Reading a minibinder interface on a MerR-type protein

The starting design is a 73-residue minibinder with three helices, modelled against a largely helical surface of an HTH merR-type domain-containing protein from Chloroflexota.

Target sequence: MQQASELWDDPCYAIGVAAEMVSLHPQTLRRYEEFGLVVPARRAGRRRYSPRDIERLQHISSLSNELGLNLAGVEVIIRLNTRVDEMQAELEELRTDRMRQEAQIAALQAELCRRDAPAHTHREHAGAPAPVTVSGAIETPTQ

Starting design: MSKKELVEVVLELFIAIYALANGKDPEFTEKQYKIAEKFAEKYVESSQKLNRHERFEELFKLLKEFIKEVKKA

Folding the sequences together gives this model.
């Protein structure tokens, strides 16, 4: 629910306190932010970490420990995951473009239906200013 | 770029992390590669619905499970 979620997302910890809570140096937290592993809020221009941010930092520390990774290993993870994020964003952009094109096609099809509803034909003389070329791909229903 | 290509990149991520964590060349068997591909597909599918923070949590979870499963195989 939004109430419990808001407390968990409340950015209440300064960087020094957050660093102490997760047993890391503040410089490490700044590098993690640069890499996108944590995105603390800004309150009055100062970094503020939420309880969710602290949990995230603890998970990163645990992952490093369990996998035997140092900061260099974490950087490799970040670079590779950043590549994944870039590819995901590209896929989302393509999907959004497709949805926009489909909406345009739907709008044109609706306009065509309004113009053709009374079956006023343009018997190939130059009486039809309507852009009806789009309908050609739709009029071939398969069996 | 296709979802299949994304799965391949994520697969490489999982294998690279395994190699770094275990300090040895990942000479994966065919069975271990299938496990890596399965987890890569899982991450790609779930991450599409997650924000950046949630994606890292999901990645962490899946990496732990992946490593355990590969070591059994």
């Amino acid at each position: 629910m939004q109430q419990a979620s808001e407390l968990w997302d409340d950015p209440c910890y300064a960087i020094g306190v957050a660093a102490e809570m997760v047993s890391l140096h503040p410089q490490t937290l700044r590098r993690y932010e640069e890499f996108g592993l944590v995105v603390p809020a800004r309150r009055a221009g100062r970094r503020r970490y939420s309880p969710r941010d602290i949990e995230r930092l603890q998970h990163i520390s645990s992952l490093s420990n369990e996998l035997g990774l140092n900061l260099a290993g974490v950087e490799v993870i970040i670079r590779l995951n950043t590549r994944v994020d870039e590819m995901q964003a590209e896929l989302e952009e393509l999907r959004t473009d497709r949805m926009r094109q489909e909406a345009q096609i739907a709008a044109l099809q609706a306009e065509l239906c309004r113009r053709d509803a009374p079956a006023h034909t343009h018997r190939e003389h130059a009486g039809a200013p309507a852009p009806v070329t789009v309908s050609g791909a739709i009029e071939t229903p398969t069996q | 770029m296709s979802k299949k290509e994304l799965v391949e990149v994520v697969l490489e991520l999982f294998i690279a992390i395994y190699a770094l964590a275990n300090g040895k060349d990942p000479e994966f068997t065919e069975k271990q590669y299938k496990i890596a591909e399965k987890f890569a597909e899982k991450y790609v599918e779930s991450s599409q619905k997650l924000n950046r923070h949630e994606r890292f949590e999901e990645l962490f979870k899946l990496l732990k499970e992946f490593i355990k499963e590969v070591k059994k195989a």

The binder's first helix lies along the target, with Leu6, Val9, Val10, Leu13, Ile17 and Ala21 covering a mostly nonpolar strip from target Leu91 to Leu67. The second helix offers hydrogen bonds to target Asn81 and Gln88. On the third, Phe56 and Phe60 pack against the target, while Arg52 and Arg55 form salt bridges with target Asp85.

All structures and binding outcomes here are computed, and none has been measured. Each round makes one substitution in the reference, the best design so far, which is initially the starting design.

Round 1. What does Leu13Val, in the middle of the first helix, do to predicted binding?

Result: The variant comes out behind in the prediction. Leu13 rests against target Leu80, whereas the valine variant cannot be placed reliably on the target. Valine is shorter and less suited to a helix, so lost reach or a less stable helix could be responsible.

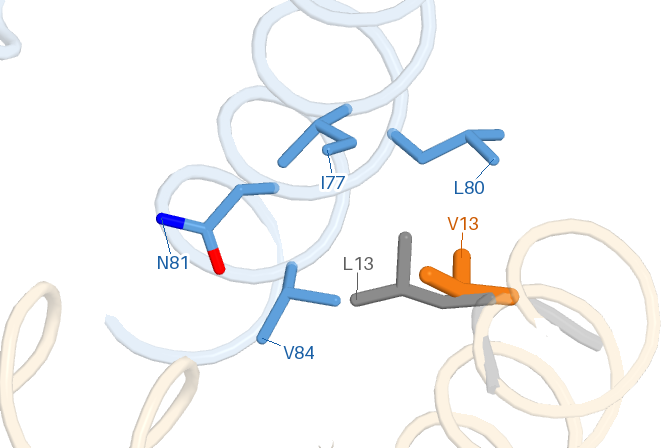
Leu13Val, with the variant laid onto the earlier pose near target Ile77, Leu80, Asn81 and Val84; close-ups show the old side chain in gray, the new in orange and target residues in blue. Dashes in these pictures mark polar contacts in a single prediction; the text goes by what most predictions agree on, which may be fewer bonds.

Round 2. How does Phe56Met, on the third helix, fare?

Result: Predicted binding is weaker. Phe56 lies against target Leu37, and with methionine the model finds no dependable arrangement of the complex. A flexible chain may be a poor replacement for the shape of the flat ring.

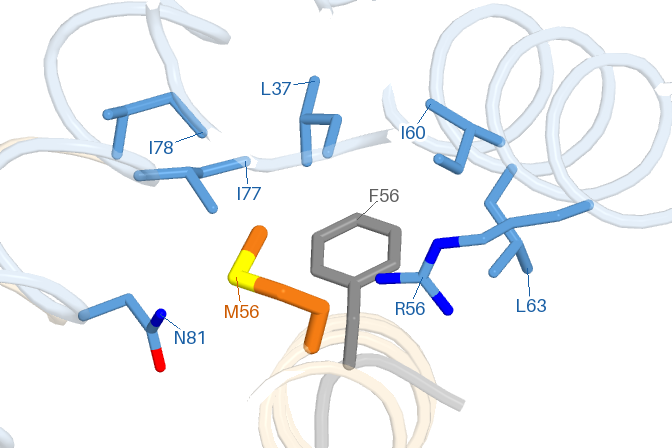
Phe56Met, with target residues including Leu37, Ile60, Leu63 and Ile78.

Round 3. What follows from Glu57Asp, one position along?

Result: The design is predicted to bind far more tightly and becomes the reference. Glu57 touches target His59, but the shorter aspartate keeps no consistent contact. Elsewhere, binder Leu20 settles against target Gly73, and binder Arg52 loses its salt bridge to Asp85. Shortening the side chain may let the binder seat differently, though the contacts do not account for so large a gain.

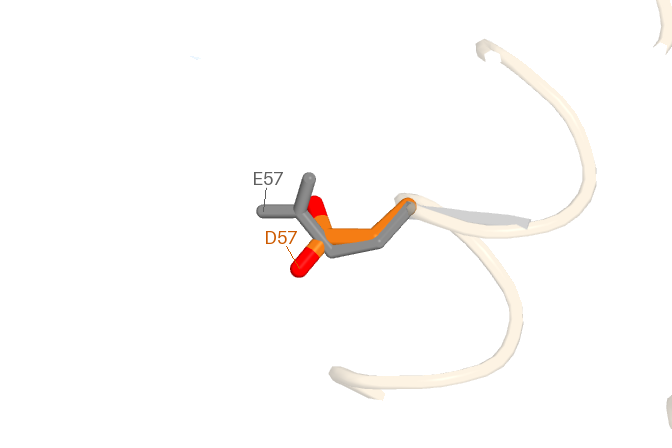
Glu57Asp, with the old binder laid onto the new pose and no target residue close enough to be drawn.

Round 4. How does the calculation treat Met1Pro, at the binder's N-terminus?

Result: It is disfavored. Met1 touches target Met87, Glu90 and Leu91, and the compact proline no longer reaches Leu91. Binder Leu6 also loses Leu91, Leu20 leaves Gly73, and His53 trades its hydrogen bond with target Glu55 for contacts with Arg56. Binder Phe56 gains contact with Leu37. The cost may lie in this wider rearrangement.

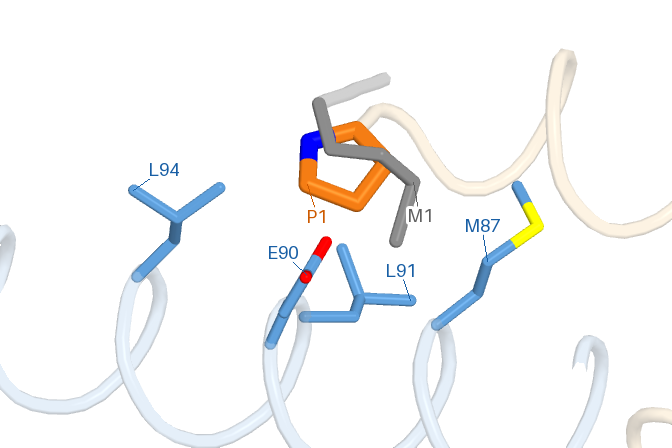
Met1Pro beside target Met87, Glu90, Leu91 and Leu94.

Round 5. What is the effect of Ala21Lys, toward the far end of the first helix?

Result: Predicted binding is stronger, and Lys21 joins Asp57 in the reference. In the preceding reference, alanine only grazes target Leu67 and Leu69. Lysine reaches the backbone of Leu67 and forms a hydrogen bond. That residue ends a target helix, where exposed carbonyl oxygens tend to welcome a positive donor, which plausibly explains the gain. Binder Arg55 meanwhile gives up its salt bridge with Asp85 and leans against Gln88.

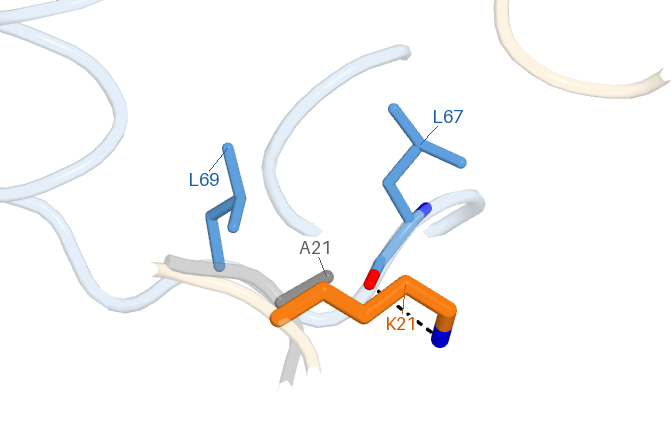
Ala21Lys next to target Leu67 and Leu69.

Round 6. Where does Val9Ile, on the first helix, leave the design?

Result: It falls far behind in the prediction. Both side chains touch target Arg83 and Met87. However, binder Met1 and Leu6 lose Leu91 and Leu20 loses Gly73, while Arg55 regains its salt bridge with Asp85. The added bulk may nudge the helix enough to disturb packing at both ends.

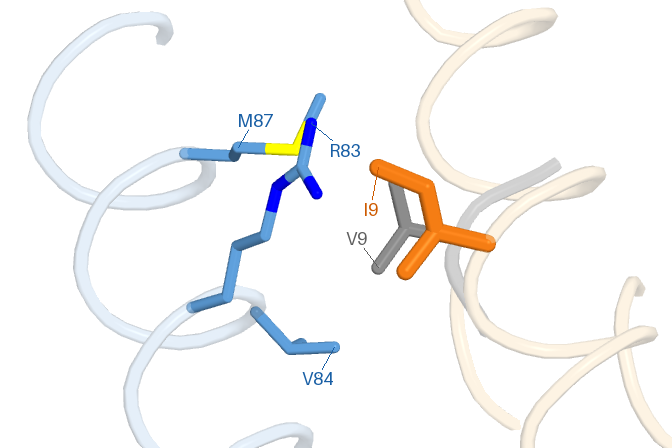
Val9Ile with target Arg83, Val84 and Met87.

Round 7. How does Leu6Tyr, a turn earlier, compare with the reference?

Result: It is predicted to bind much more weakly. Leu6 sits among target Val84, Met87, Gln88 and Leu91. Tyrosine keeps the nonpolar partners and hydrogen-bonds to Gln88, but binder Met1 loses Glu90 and Val10 loses Val84. The ring probably fits at its neighbors' expense, and the new hydrogen bond does not compensate.

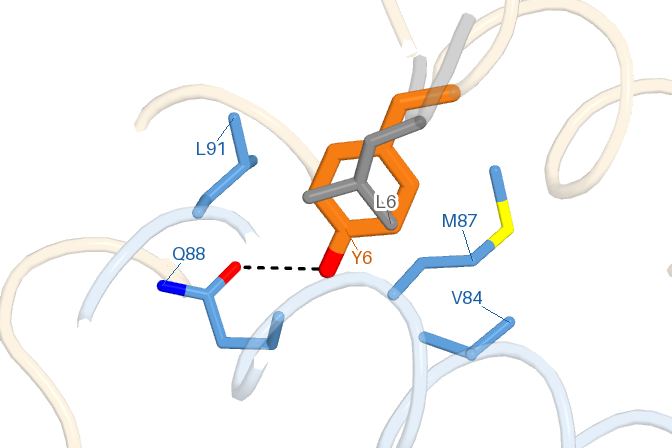
Leu6Tyr among target Val84, Met87, Gln88 and Leu91.

Round 8. What happens when Lys21Glu reverses a charge on the first helix?

Result: The calculation strongly disfavors it. Lys21 donates a hydrogen bond to the backbone of target Leu67, and the glutamate variant has no trustworthy pose. A carboxylate cannot donate that bond and would likely be repelled by the carbonyls at the helix end.

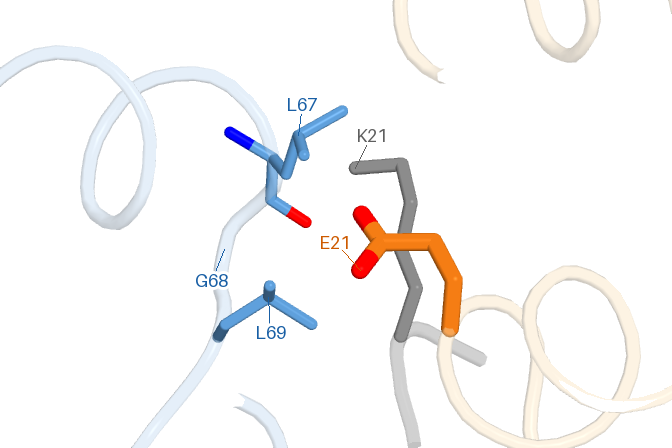
Lys21Glu near target Leu67, Gly68 and Leu69.

Round 9. How does Phe56Leu perform on the third helix?

Result: Predicted binding is much weaker. In the current reference, Phe56 nestles against target His59 and Leu63. With leucine, the binder's placement becomes uncertain. Taken with the methionine result, this suggests that the site needs the size and shape of the ring as well as its hydrophobicity.

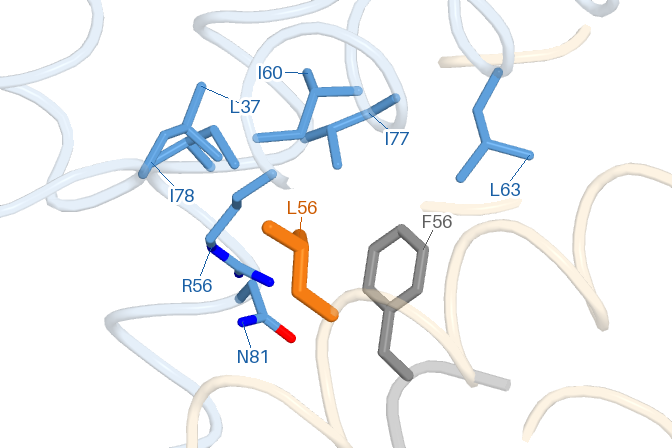
Phe56Leu, with target residues including Leu37, Ile60, Leu63 and Ile77.

Round 10. What does the calculation make of Leu6Asp?

Result: This variant comes out far behind. Leucine's packing against target Val84, Met87, Gln88 and Leu91 gives way to a complex that cannot be modelled with confidence. A short, charged side chain would cover little of this greasy patch and be costly to bury there.

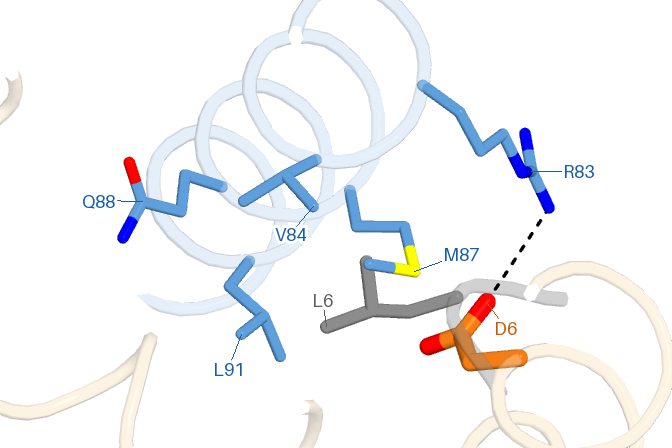
Leu6Asp with target Arg83, Val84, Met87, Gln88 and Leu91.

Round 11. What comes of Ile67Trp, late in the third helix?

Result: Predicted binding is essentially unchanged, so the reference keeps isoleucine. Binder Ile67 only brushes target Leu67, and tryptophan finds no lasting partner. Binder Leu13 gains contact with target Ile77, and binder Leu63 with target Leu67, to no net benefit. Position 67 appears to lie at the rim, where bulk matters little.

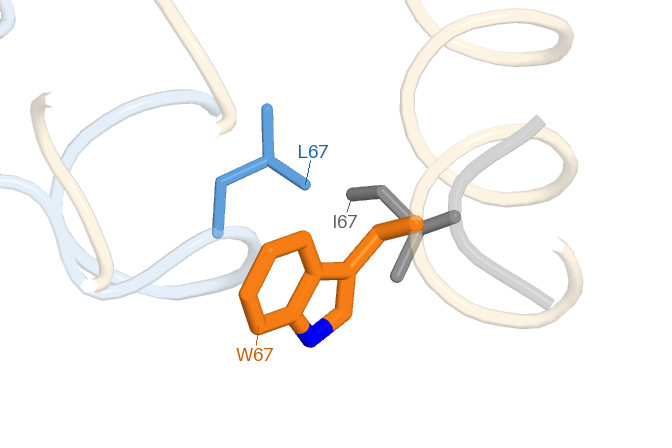
Binder Ile67Trp near target Leu67.

Round 12. How does Leu6Phe fare?

Result: It is heavily disfavored by the calculation. No convincing pose emerges to replace the one in which leucine fits between target Val84 and Leu91. Phenylalanine lacks tyrosine's hydroxyl and still loses, which points to ring shape or bulk as the difficulty for both.

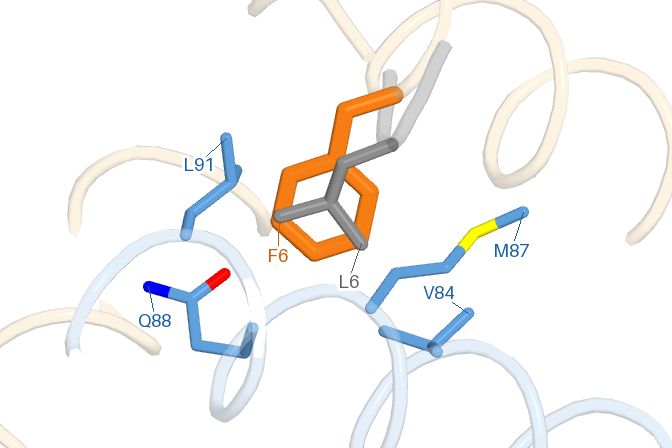
Leu6Phe among target Val84, Met87, Gln88 and Leu91.

Round 13. What is the effect of adding a hydroxyl with Phe56Tyr?

Result: The design is predicted to bind far more weakly. Tyrosine keeps phenylalanine's contact with target His59 but loses Leu63. Binder Arg55 stops packing against Gln88, although Leu13 gains Ile77. The polar tip may keep the ring from settling in, so aromatic character alone seems insufficient.

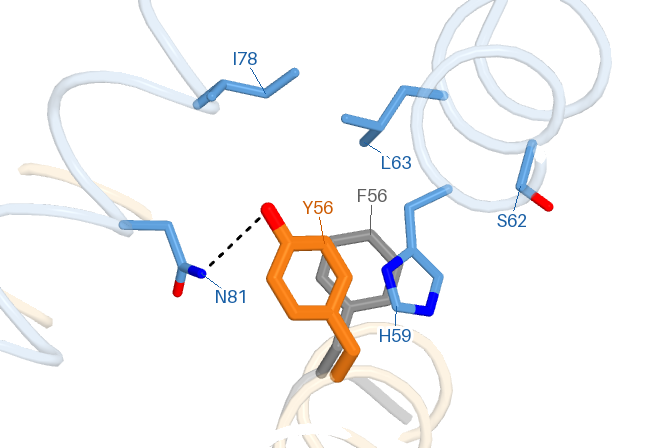
Phe56Tyr, with target residues including His59, Ser62 and Leu63.

Round 14. Where does Arg55Gln, on the third helix, stand against the reference?

Result: It trails by a wide margin in the prediction. Arg55 both lies against target Gln88 and hydrogen-bonds to it, while the glutamine variant yields no reliable pose. Glutamine can form hydrogen bonds too, so arginine's length, or its positive charge near acidic target residues such as Asp85, is probably what is missed.

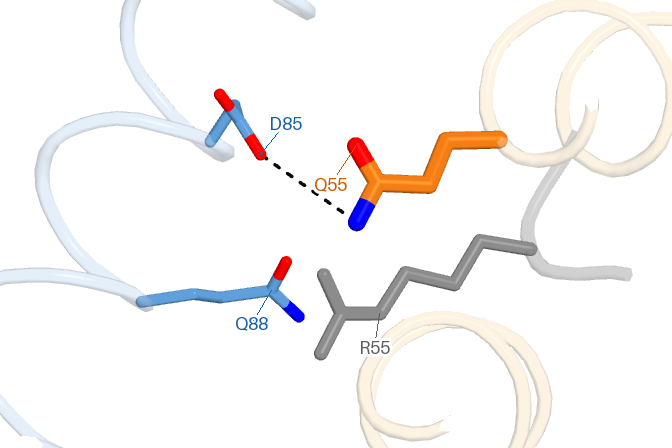
Arg55Gln beside target Asp85 and Gln88.

Round 15. What does Val9Met do on the first helix?

Result: Predicted binding is weaker. Methionine keeps valine's partners, target Arg83 and Met87, and adds Val84. Binder Leu13 gains Ile77, and Arg55 regains its salt bridge with Asp85. These additions do not explain the decline. Both larger residues tried here lose ground, hinting at a snug site where a flexible chain is the milder intrusion.

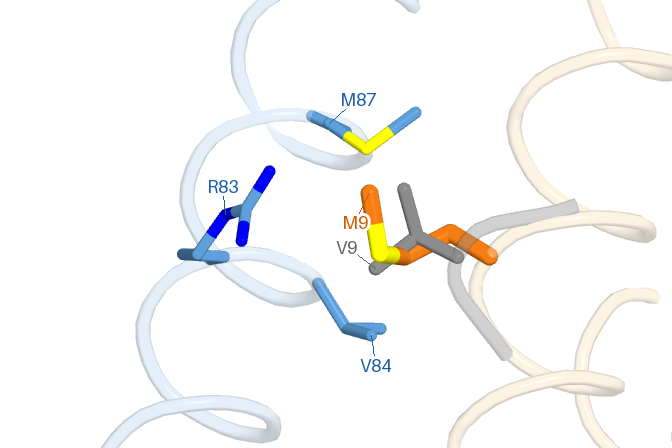
Val9Met with target Arg83, Val84 and Met87.

Round 16. How does Ile17Phe, further along the same helix, compare?

Result: It comes out ahead in the prediction, and Phe17 enters the reference alongside Lys21 and Asp57. Both side chains touch target Leu67, Leu69 and Ile77, so the ring may simply fill this nonpolar hollow more completely. Binder Leu13 gains target Ile77 and binder Leu63 gains target Leu67, while Phe60 loses target Leu63. The same gains accompanied Ile67Trp without benefit, making them an unlikely explanation by themselves.

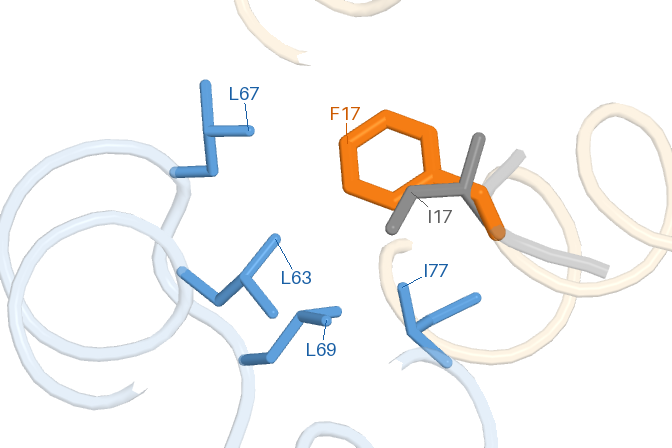
Ile17Phe among target Leu63, Leu67, Leu69 and Ile77.

Round 17. What follows from Glu5Asp, early in the first helix?

Result: The prediction is about level, and Glu5 stays. Either side chain makes only glancing contact with target Met87. Shortening a peripheral residue while keeping its charge apparently changes little.

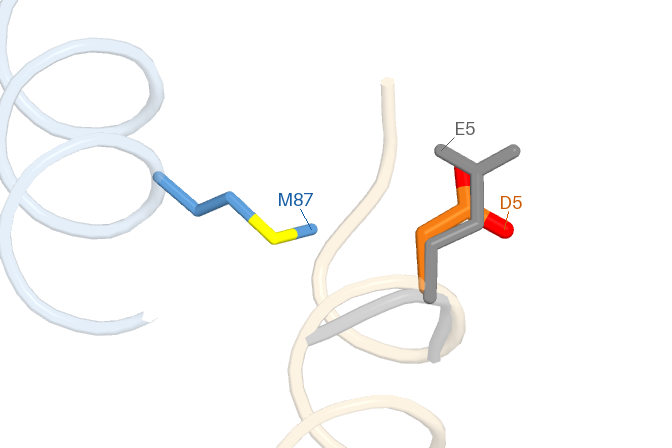
Glu5Asp near target Met87.

Round 18. How does Met1Pro fare now that the reference carries Lys21 and Phe17?

Result: Predicted binding is about the same, and Met1 is retained. Proline again keeps target Met87 and Glu90 and misses Leu91. Binder Val9 gains Val84, and Arg55 loses its hydrogen bond to Gln88. This time Leu6 and Leu20 hold their contacts, suggesting that the cost in round 4 depended on the surrounding design more than on position 1 losing Leu91.

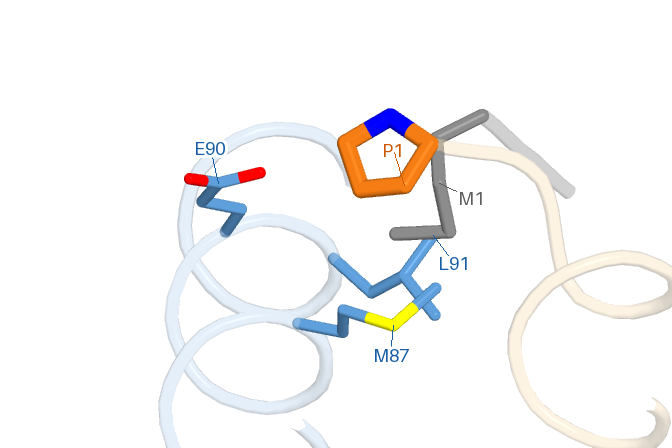
Met1Pro beside target Met87, Glu90 and Leu91.

The best design overall carries Ile17Phe/Ala21Lys/Glu57Asp. It is predicted to bind far more tightly than the starting design, and its interface is modelled with confidence.

Final design: MSKKELVEVVLELFIAFYALKNGKDPEFTEKQYKIAEKFAEKYVESSQKLNRHERFDELFKLLKEFIKEVKKA

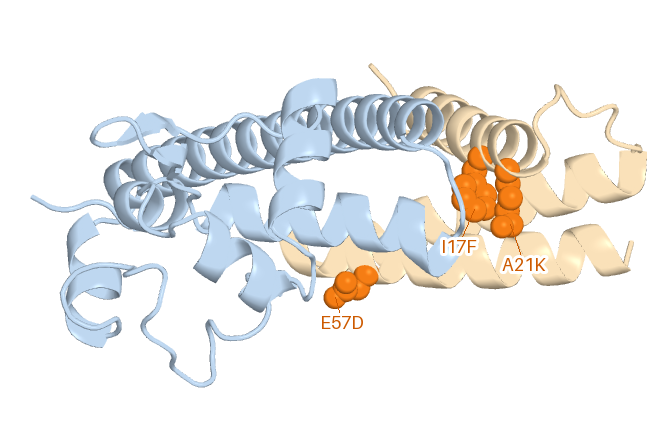
The whole final complex, with the target in pale blue, the binder in pale orange and the side chains that differ from the start as orange spheres.

For this target, the predictions favor a first helix whose nonpolar side chains are sized to each site. That means leucine at binder position 6 against target Val84, Met87 and Leu91, compact valine at 9 against Arg83 and Met87, and leucine at 13 against Ile77, Leu80 and Asn81. The patch formed by target Leu67, Leu69 and Ile77 suits the larger phenylalanine at 17. At 21, they favor lysine, a long, positive donor that reaches the backbone of target Leu67.

On the third helix, the predictions favor phenylalanine at 56 against target His59 and Leu63, and arginine at 55, which in the final model engages target Gln88 and forms a salt bridge with Glu92. Aspartate is preferred to glutamate at 57, despite having no steady partner. Binder positions 5 and 67 tolerate the substitutions tried, and position 1 does so depending on context.

The calculations argue against rings or aspartate at 6, extra bulk at 9, valine at 13, negative charge at 21, glutamine at 55, and methionine, leucine or tyrosine at 56. They also caution against prizing an added contact for its own sake, since several variants gain a hydrogen bond or salt bridge and are still predicted to bind more weakly.